Side-chain swaps in an antibody Fv against a STAS domain protein

Target, a STAS domain-containing protein from Sphingomonadaceae: MPIRLFKRKAVLSGEVDVETAETLHAWLIEAPGRTIDLGGCTHIHPACVQVVLASGAPVLALPADADLHGWLAPLFSPD

Starting antibody, heavy and light variable domains: VH: EVQLVQSGAEVKKPGASVKVSCKASGYTFTFFVMHWVRQAPGQGLEWMGRIYPNSGSTNYAQKFQGRVTMTRDTSISTAYMELSRLRSDDTAVYYCARGQLFYWGQGTLVTVSS VL: QSVLTQPPSVSEAPRQRVTISCSGSSSNIEDDQVHWYQQLPGKAPKLLIYYDRPASAGVSDRFSGSKSGTSASLAISGLQSEDEADYYCAAEDLDTGRWVFGGGTKLTVL

Modelled complex:
Amino acid sequence: MPIRLFKRKAVLSGEVDVETAETLHAWLIEAPGRTIDLGGCTHIHPACVQVVLASGAPVLALPADADLHGWLAPLFSPD
Amino acid sequence: EVQLVQSGAEVKKPGASVKVSCKASGYTFTFFVMHWVRQAPGQGLEWMGRIYPNSGSTNYAQKFQGRVTMTRDTSISTAYMELSRLRSDDTAVYYCARGQLFYWGQGTLVTVSS
Amino acid sequence: QSVLTQPPSVSEAPRQRVTISCSGSSSNIEDDQVHWYQQLPGKAPKLLIYYDRPASAGVSDRFSGSKSGTSASLAISGLQSEDEADYYCAAEDLDTGRWVFGGGTKLTVL
């Protein structure tokens, strides 16, 4: 499953597409205090990255996949 | 590289407080949750709580509710854990760890002795 | 007290395979929410297995995680003396948002 929703966190894994980004967005605006785990992702559609960054929700993990981690990490480390 | 560098070892008497710092580098401090975990000598790992540095909001383990305060200074990318009313069984190594506990600090030994 | 149960110790011969179990005892902890940490003597813990996969490219493929029902297992194949360590499972309690560690398992390579 590309997304699993729990009370306090969303866990994304595998290939995350635009439909998953829409699901995540709707879930994030439903309630405050939610967190996002990207650790299991192997691909993330840019729309999902925008949802994550715009939400202000805490990120619990970046992807373990080395290529995706290298791609995403600068967005979370603005030097 | 992501690094979490903690303050040095401390020796305290029962009844005192200790404040351990954890300076983060290599990432944007406010984007990730910071946890505190301790380990008494010869014992297992014990989760104490977490802080979200952006808002300052916290979630503490029930055992430490009322004795622990987790704070941060976003201008210097540093998280703090303060434990009050120390007793001898608070002797432990205290660790900070980021996110889902992926990156850990080197640990801070706090010894509480009379 | 820990709500995740681990055997206190396991041992096995070099080059063999060992498994370390972790079972949930209560609440909404699901076995696919379990992570595994290695702690070498005198060192901070290191995340090995994040859910069911290696936490990073630097984790040897000799380490693997699996799950069955409310139980999770860490498997270590091709045992080496360097694998002697304490191993912890951990999970977030889904009701409270608080974390729990198992009691830890000491691995001895005989």

At the site, the heavy chain meets the target's Pro58 to Leu62 stretch and helical Phe76. The light chain faces the target's Arg4, Phe6, Lys9, Val11 and Asp37. Numbering runs sequentially along each chain, not by an antibody scheme.

All structures and binding calls here are predicted, not measured. Each variant is compared with the baseline, the best design so far.

1. Q: Does lysine in place of light-chain Pro54 strengthen predicted binding? A: No, it gets far weaker. This CDR-L2 proline only grazes target Ala64, yet the variant cannot be placed confidently. Proline's rigidity may help shape the loop.

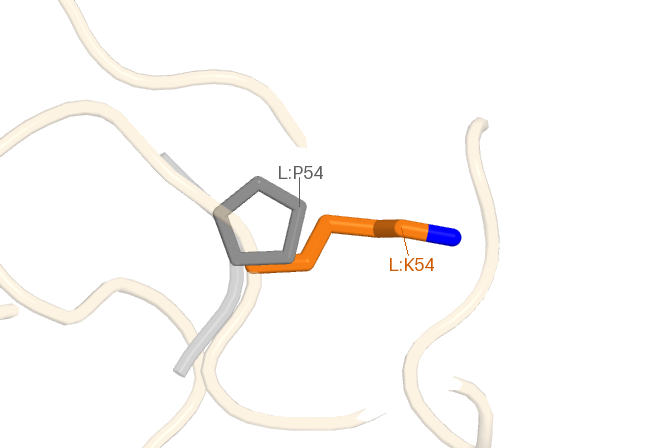
Lysine in place of light-chain Pro54, overlaid on the baseline pose, with the old side chain gray, the new one orange and no target residue (blue in close-ups) near enough to draw. Each close-up shows one of several predicted models, with close polar atoms joined by dashes; the discussion ignores those that don't recur across predictions.

2. Q: Is arginine in place of heavy-chain Tyr52 expected to make the antibody stick better? A: No, it makes predicted binding much worse. The CDR-H2 tyrosine rests against target Pro58, and no reliable pose emerges with arginine. A long, positive side chain may be unwelcome so near target Arg34.

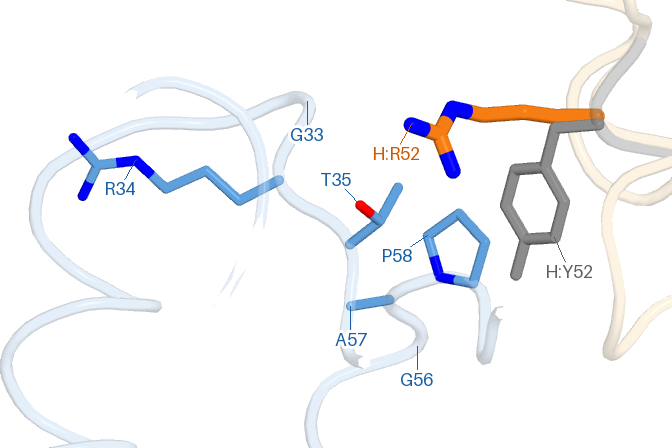
Arginine in place of heavy-chain Tyr52, overlaid on the baseline pose near target Arg34 and Pro58.

3. Q: Assume isoleucine in place of both heavy-chain Phe32 and light-chain Tyr50. Is binding predicted to drop? A: Yes, sharply. Phe32, in CDR-H1, nestles against target Val59, Leu62 and Phe76. Framework Tyr50 hydrogen-bonds to target Asp37 and lies against Gly39 and Ala61. Isoleucine offers neither a flat ring nor a hydroxyl, and either loss could explain why the pose becomes uncertain.

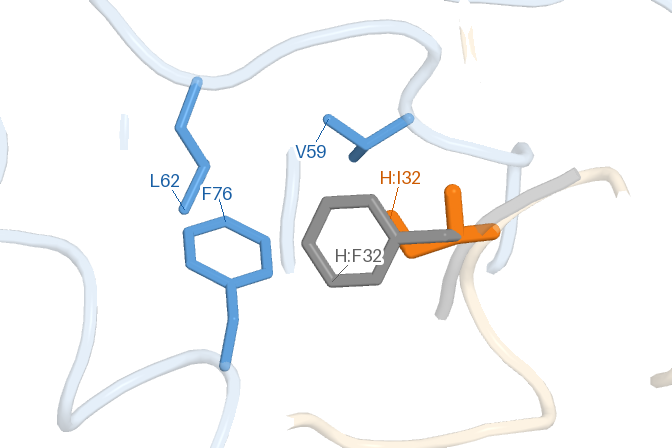
Isoleucine in place of heavy-chain Phe32, overlaid on the baseline pose beside target Val59, Leu62 and Phe76.

4. Q: Do tyrosine in place of light-chain Asp32 and isoleucine in place of light-chain Pro54 strengthen predicted binding? A: No, it weakens greatly. Tyrosine cannot reproduce the CDR-L1 aspartate's salt bridge to target Arg4, and the proline is gone again. No dependable pose remains, and the two effects cannot be separated.

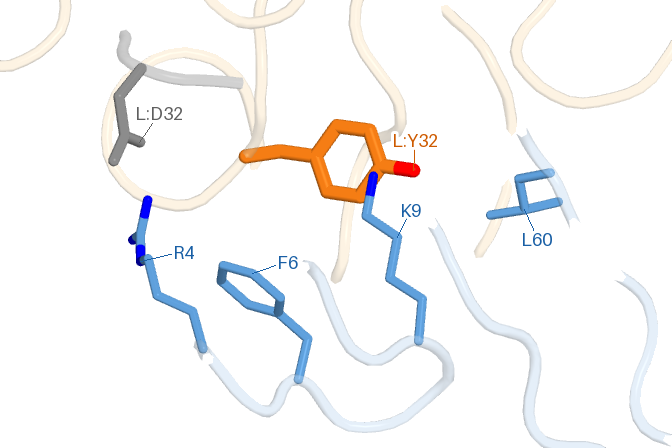
Tyrosine in place of light-chain Asp32, overlaid on the baseline pose near target Arg4 and Lys9.

5. Q: Would threonine in place of light-chain Ser56 improve the modelled grip? A: No, it makes it much worse. The CDR-L2 serine merely brushes target Ala64, yet one added methyl group leaves the docking uncertain. The contacts do not explain this.

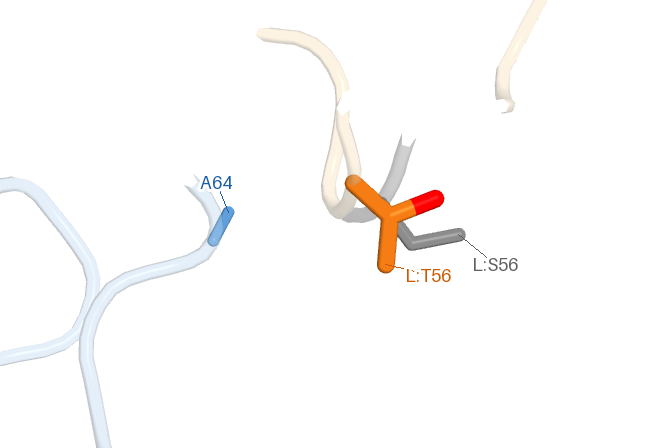
Threonine in place of light-chain Ser56, with target Ala64.

6. Q: Assume tyrosine in place of heavy-chain Phe31 and phenylalanine in place of heavy-chain Gly99. Is binding predicted to drop? A: Yes, steeply. Phe31 leans on target Phe76 and makes a backbone hydrogen bond with Val59, while Gly99, in CDR-H3, skims target Leu60. The variant has no convincing pose. A hydroxyl may suit the greasy patch poorly, or a ring may not fit where glycine sits.

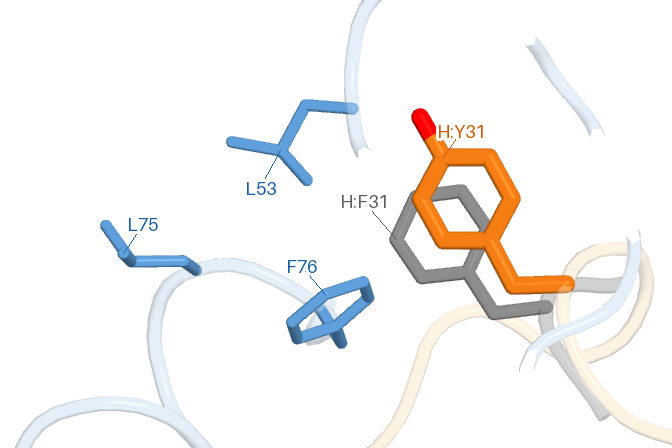
Tyrosine in place of heavy-chain Phe31, with target Leu53, Leu75 and Phe76.

7. Q: Do leucine in place of heavy-chain Val33 and aspartate in place of light-chain Gly97 strengthen predicted binding? A: Yes, they strengthen it. In CDR-H1, the longer leucine keeps valine's contact with target Leu60 and also reaches Pro58. In CDR-L3, aspartate turns a glancing contact with target Arg8 into packing and a salt bridge. Heavy-chain Tyr52 gains contact with target Ala57, while heavy-chain Gln100 loses its hydrogen bond to Asp37. Either swap could drive the gain, and both enter the baseline.

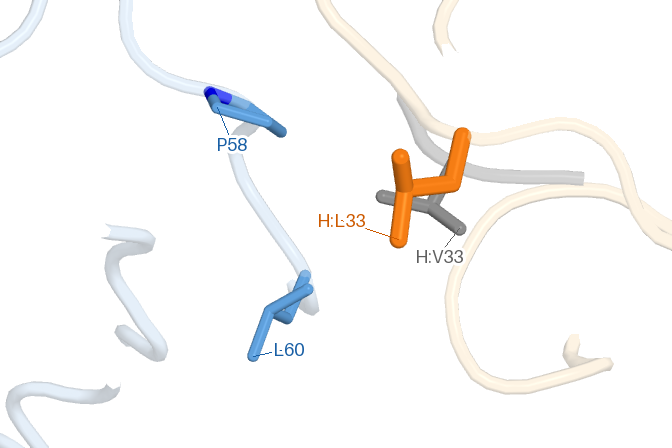
Leucine in place of heavy-chain Val33, with target Pro58 and Leu60.

8. Q: Are arginine in place of heavy-chain Tyr52 and leucine in place of heavy-chain Gly99 expected to make the antibody stick better? A: No, predicted binding is far worse. In this baseline, Tyr52 covers target Ala57 and Pro58 and hydrogen-bonds to the backbone of Gly56 and Ala57. The variant finds no trustworthy pose. Arginine was already damaging alone, so this says little about leucine near target Leu60.

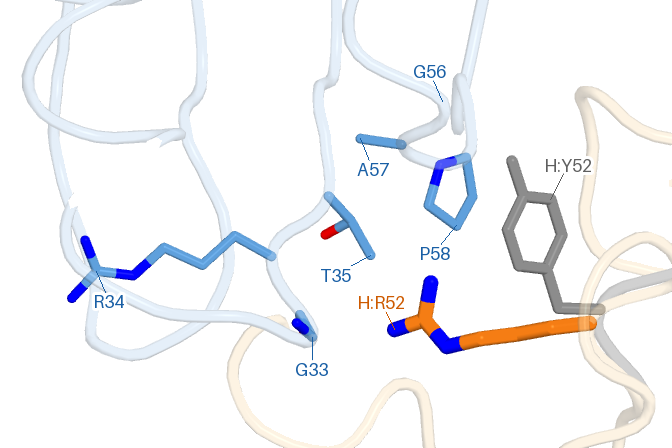
Arginine in place of heavy-chain Tyr52, overlaid on the baseline pose near target Gly56, Ala57 and Pro58.

9. Q: Assume isoleucine in place of light-chain Tyr50 and phenylalanine in place of light-chain Pro54. Is binding predicted to drop? A: Yes, it drops. Isoleucine gives up tyrosine's hydrogen bond to target Asp37 and its packing against Asp37 and Ala61, only brushing Ala64. Phenylalanine finds no lasting partner. Heavy-chain Gln100 regains its bond to Asp37 and light-chain Tyr51 meets target Gly39, apparently too little compensation.

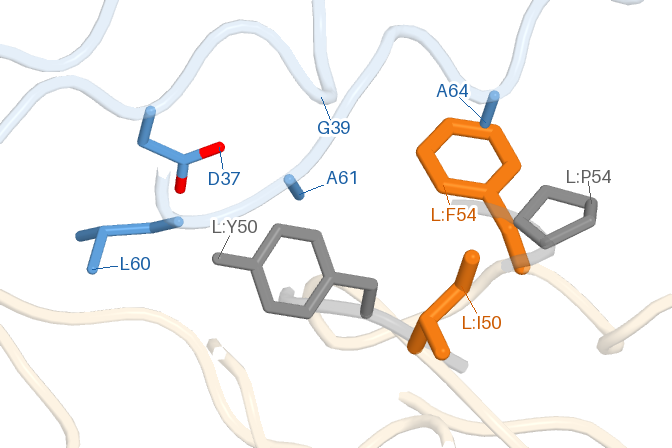
Isoleucine and phenylalanine in place of light-chain Tyr50 and Pro54, with target Asp37, Ala61 and Ala64.

10. Q: Do aspartate in place of light-chain Tyr50 and glutamate in place of light-chain Asp95 strengthen predicted binding? A: No, it gets far weaker. Asp95, in CDR-L3, hardly reaches target Arg8, and glutamate keeps its charge. The likelier reason no clear pose appears is that an acid replaces Tyr50 beside acidic target Asp37, though neither swap is tested alone.

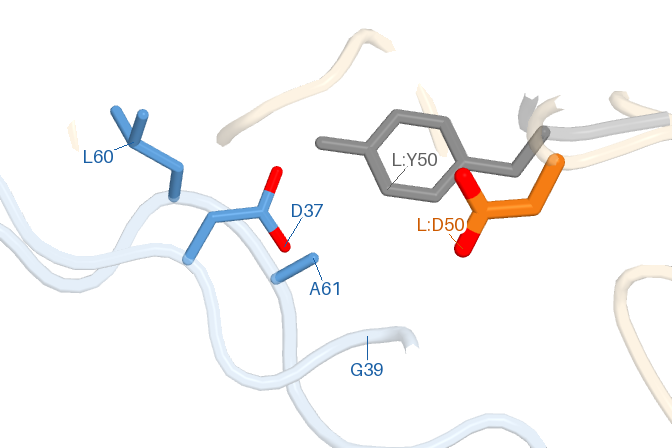
Aspartate in place of light-chain Tyr50, overlaid on the baseline pose near target Asp37 and Ala61.

11. Q: Would asparagine in place of heavy-chain Gln100 improve the modelled grip? A: Yes, it improves it greatly. Both CDR-H3 residues press against target Leu60 and share a backbone hydrogen bond with it. Elsewhere, heavy-chain Asn54 loses its hydrogen bond to target Gly56, and light-chain Tyr51 loses its bond to Asp37. The contacts do not explain the gain, though the shorter amide may fit more comfortably. Asn100 joins the baseline.

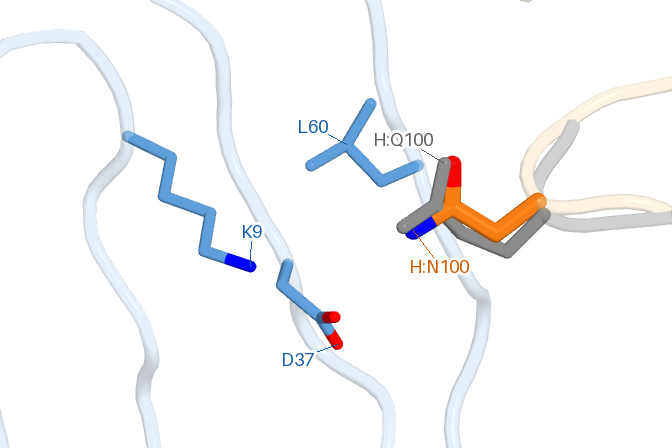
Asparagine in place of heavy-chain Gln100, with target Lys9, Asp37 and Leu60.

12. Q: Assume phenylalanine in place of heavy-chain Gly26 and aspartate in place of heavy-chain Tyr52. Is binding predicted to drop? A: No, it is predicted to rise. Like glycine, the CDR-H1 phenylalanine only grazes target Ser77 and Pro78. Aspartate keeps tyrosine's contact with target Pro58 but not those with Gly56, whose backbone now bonds to heavy-chain Asn54 again. A short acid may suit the surroundings of target Arg34, although no salt bridge appears and the credit cannot be divided. Both swaps carry forward.

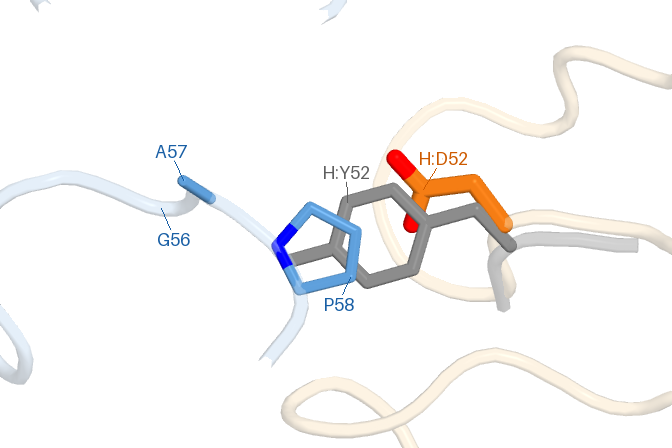
Aspartate in place of heavy-chain Tyr52, with target Gly56, Ala57 and Pro58.

13. Q: Do arginine in place of heavy-chain Phe31 and glutamine in place of heavy-chain Asn100 strengthen predicted binding? A: No, it gets much weaker. Arginine keeps contact with target Val59 and Phe76 and adds hydrogen bonds to the backbone of Val52, Leu53 and Ala57, but loses the ring's packing against Leu53. Glutamine holds target Leu60 as before. Burying a charge may be costly, but undoing the asparagine swap could itself explain the fall.

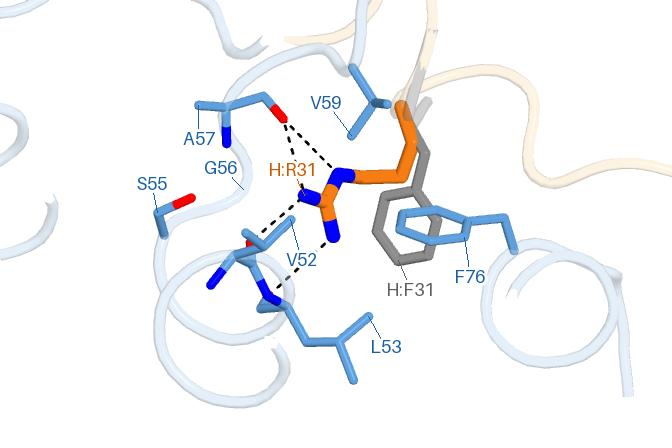
Arginine in place of heavy-chain Phe31, with target Val52, Leu53, Ala57 and Phe76.

14. Q: Are tyrosine in place of heavy-chain Phe32 and phenylalanine in place of heavy-chain Leu33 expected to make the antibody stick better? A: No, predicted binding is much worse. Phe32 sits among target Val59, Leu62 and Phe76, and Leu33 spans Pro58 and Leu60. With both enlarged, the placement is unreliable, perhaps because this hydrophobic surface has little spare room.

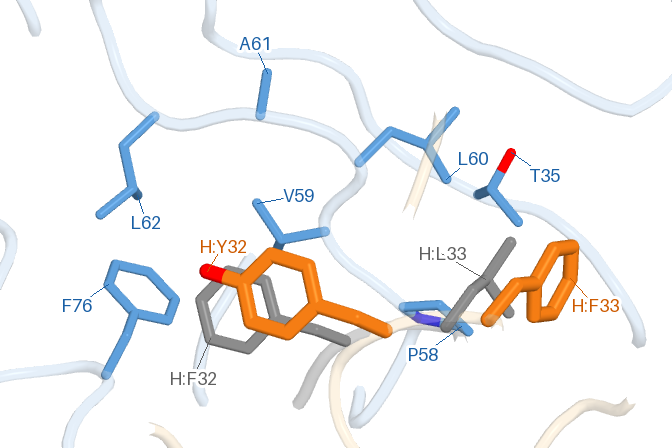
Tyrosine and phenylalanine in place of heavy-chain Phe32 and Leu33, with target Pro58 to Leu62 and Phe76.

15. Q: Assume phenylalanine in place of light-chain Tyr50 and glycine in place of light-chain Arg53. Is binding predicted to drop? A: Yes, a long way. Phenylalanine lacks the hydroxyl for bonding to target Asp37. Glycine removes a CDR-L2 charge that lightly touches target Gly39, Gly40 and Ala64. Either could be why no firm pose is found.

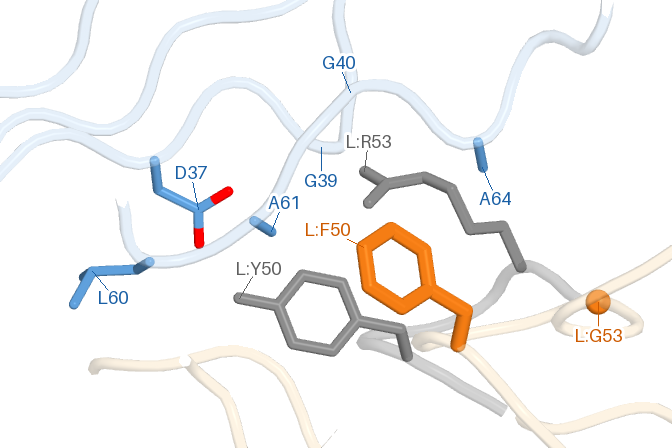
Phenylalanine and glycine in place of light-chain Tyr50 and Arg53, overlaid on the baseline pose near target Asp37, Gly39 and Gly40.

16. Q: Does glutamate in place of light-chain Arg53 strengthen predicted binding? A: No, it gets far weaker. Arginine's light contacts with target Gly39, Gly40 and Ala64 disappear, and glutamate makes no stable ones. That small loss hardly explains the fall; positive charge may be preferred on the side facing target Asp37.

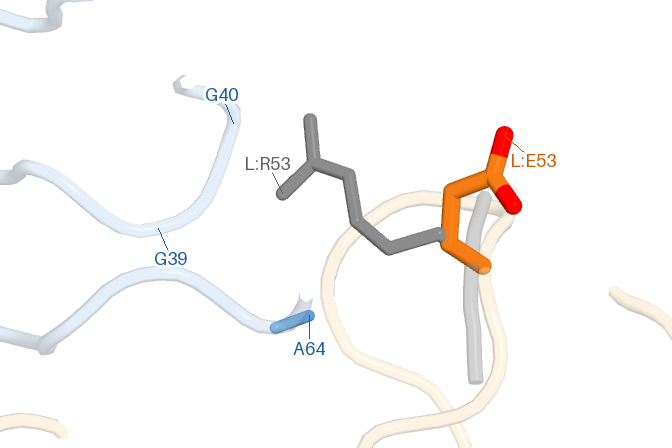
Glutamate in place of light-chain Arg53, with target Gly39, Gly40 and Ala64.

17. Q: Would valine in place of heavy-chain Phe31 and leucine in place of heavy-chain Asp52 improve the modelled grip? A: No, they make it far worse. Valine contacts target Val59 and Phe76 but no longer reaches Leu53. Leucine meets target Pro58 as aspartate does, while heavy-chain Leu33 loses that contact. Reduced hydrophobic filling, the missing charge or both may be responsible.

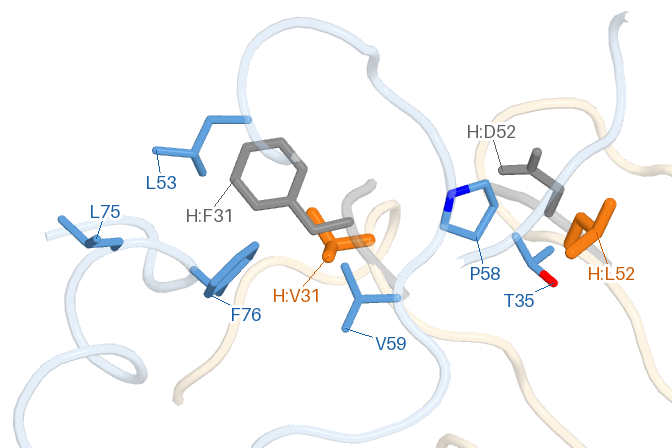
Valine and leucine in place of heavy-chain Phe31 and Asp52, with target Leu53, Pro58, Val59 and Phe76.

The best design overall is variant 12, which carries heavy-chain Phe26, Leu33, Asp52 and Asn100 and light-chain Asp97. It has a confidently modelled interface and is predicted to bind far better than the start.

Final sequences: VH: EVQLVQSGAEVKKPGASVKVSCKASFYTFTFFLMHWVRQAPGQGLEWMGRIDPNSGSTNYAQKFQGRVTMTRDTSISTAYMELSRLRSDDTAVYYCARGNLFYWGQGTLVTVSS VL: QSVLTQPPSVSEAPRQRVTISCSGSSSNIEDDQVHWYQQLPGKAPKLLIYYDRPASAGVSDRFSGSKSGTSASLAISGLQSEDEADYYCAAEDLDTDRWVFGGGTKLTVL

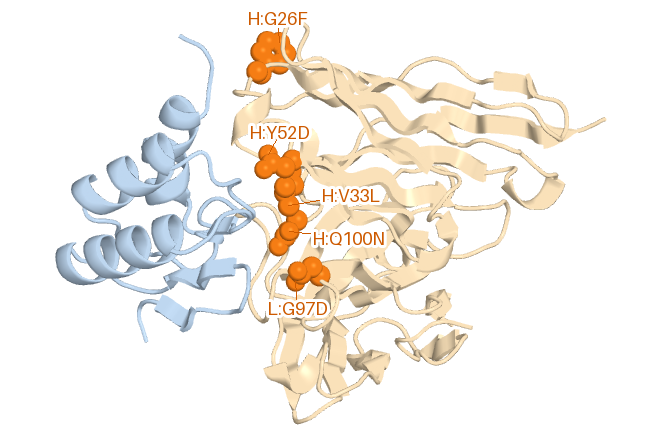
The final complex, with the target pale blue, the antibody pale orange and side chains that differ from the start as orange spheres.

For the target's hydrophobic patch, the predictions favor heavy-chain Phe31 and Phe32 against Leu53, Val59, Leu62 and Phe76, and heavy-chain Leu33 across Pro58 and Leu60. Backbone hydrogen bonds from heavy-chain Thr28, Phe31 and Asn100 hold target Phe76, Val59 and Leu60. The short amide at heavy-chain position 100 is the only gain traced to a single swap. Aspartate at heavy-chain position 52 and phenylalanine at 26 are supported only as a pair.

On the light chain, the predictions favor acids facing the target's basic residues: Asp97 for Arg8, and Asp32 and Glu92 for Lys9. They also favor Tyr50, with its ring and hydroxyl, against target Asp37 and Ala61.

The single swaps to avoid are arginine at heavy-chain position 52 and, on the light chain, glutamate at 53, lysine at 54 and threonine at 56. Every variant that replaces heavy-chain Phe31, Phe32 or Gly99, or light-chain Tyr50, also fares worse in the predictions, though each carries a second swap that may share the blame.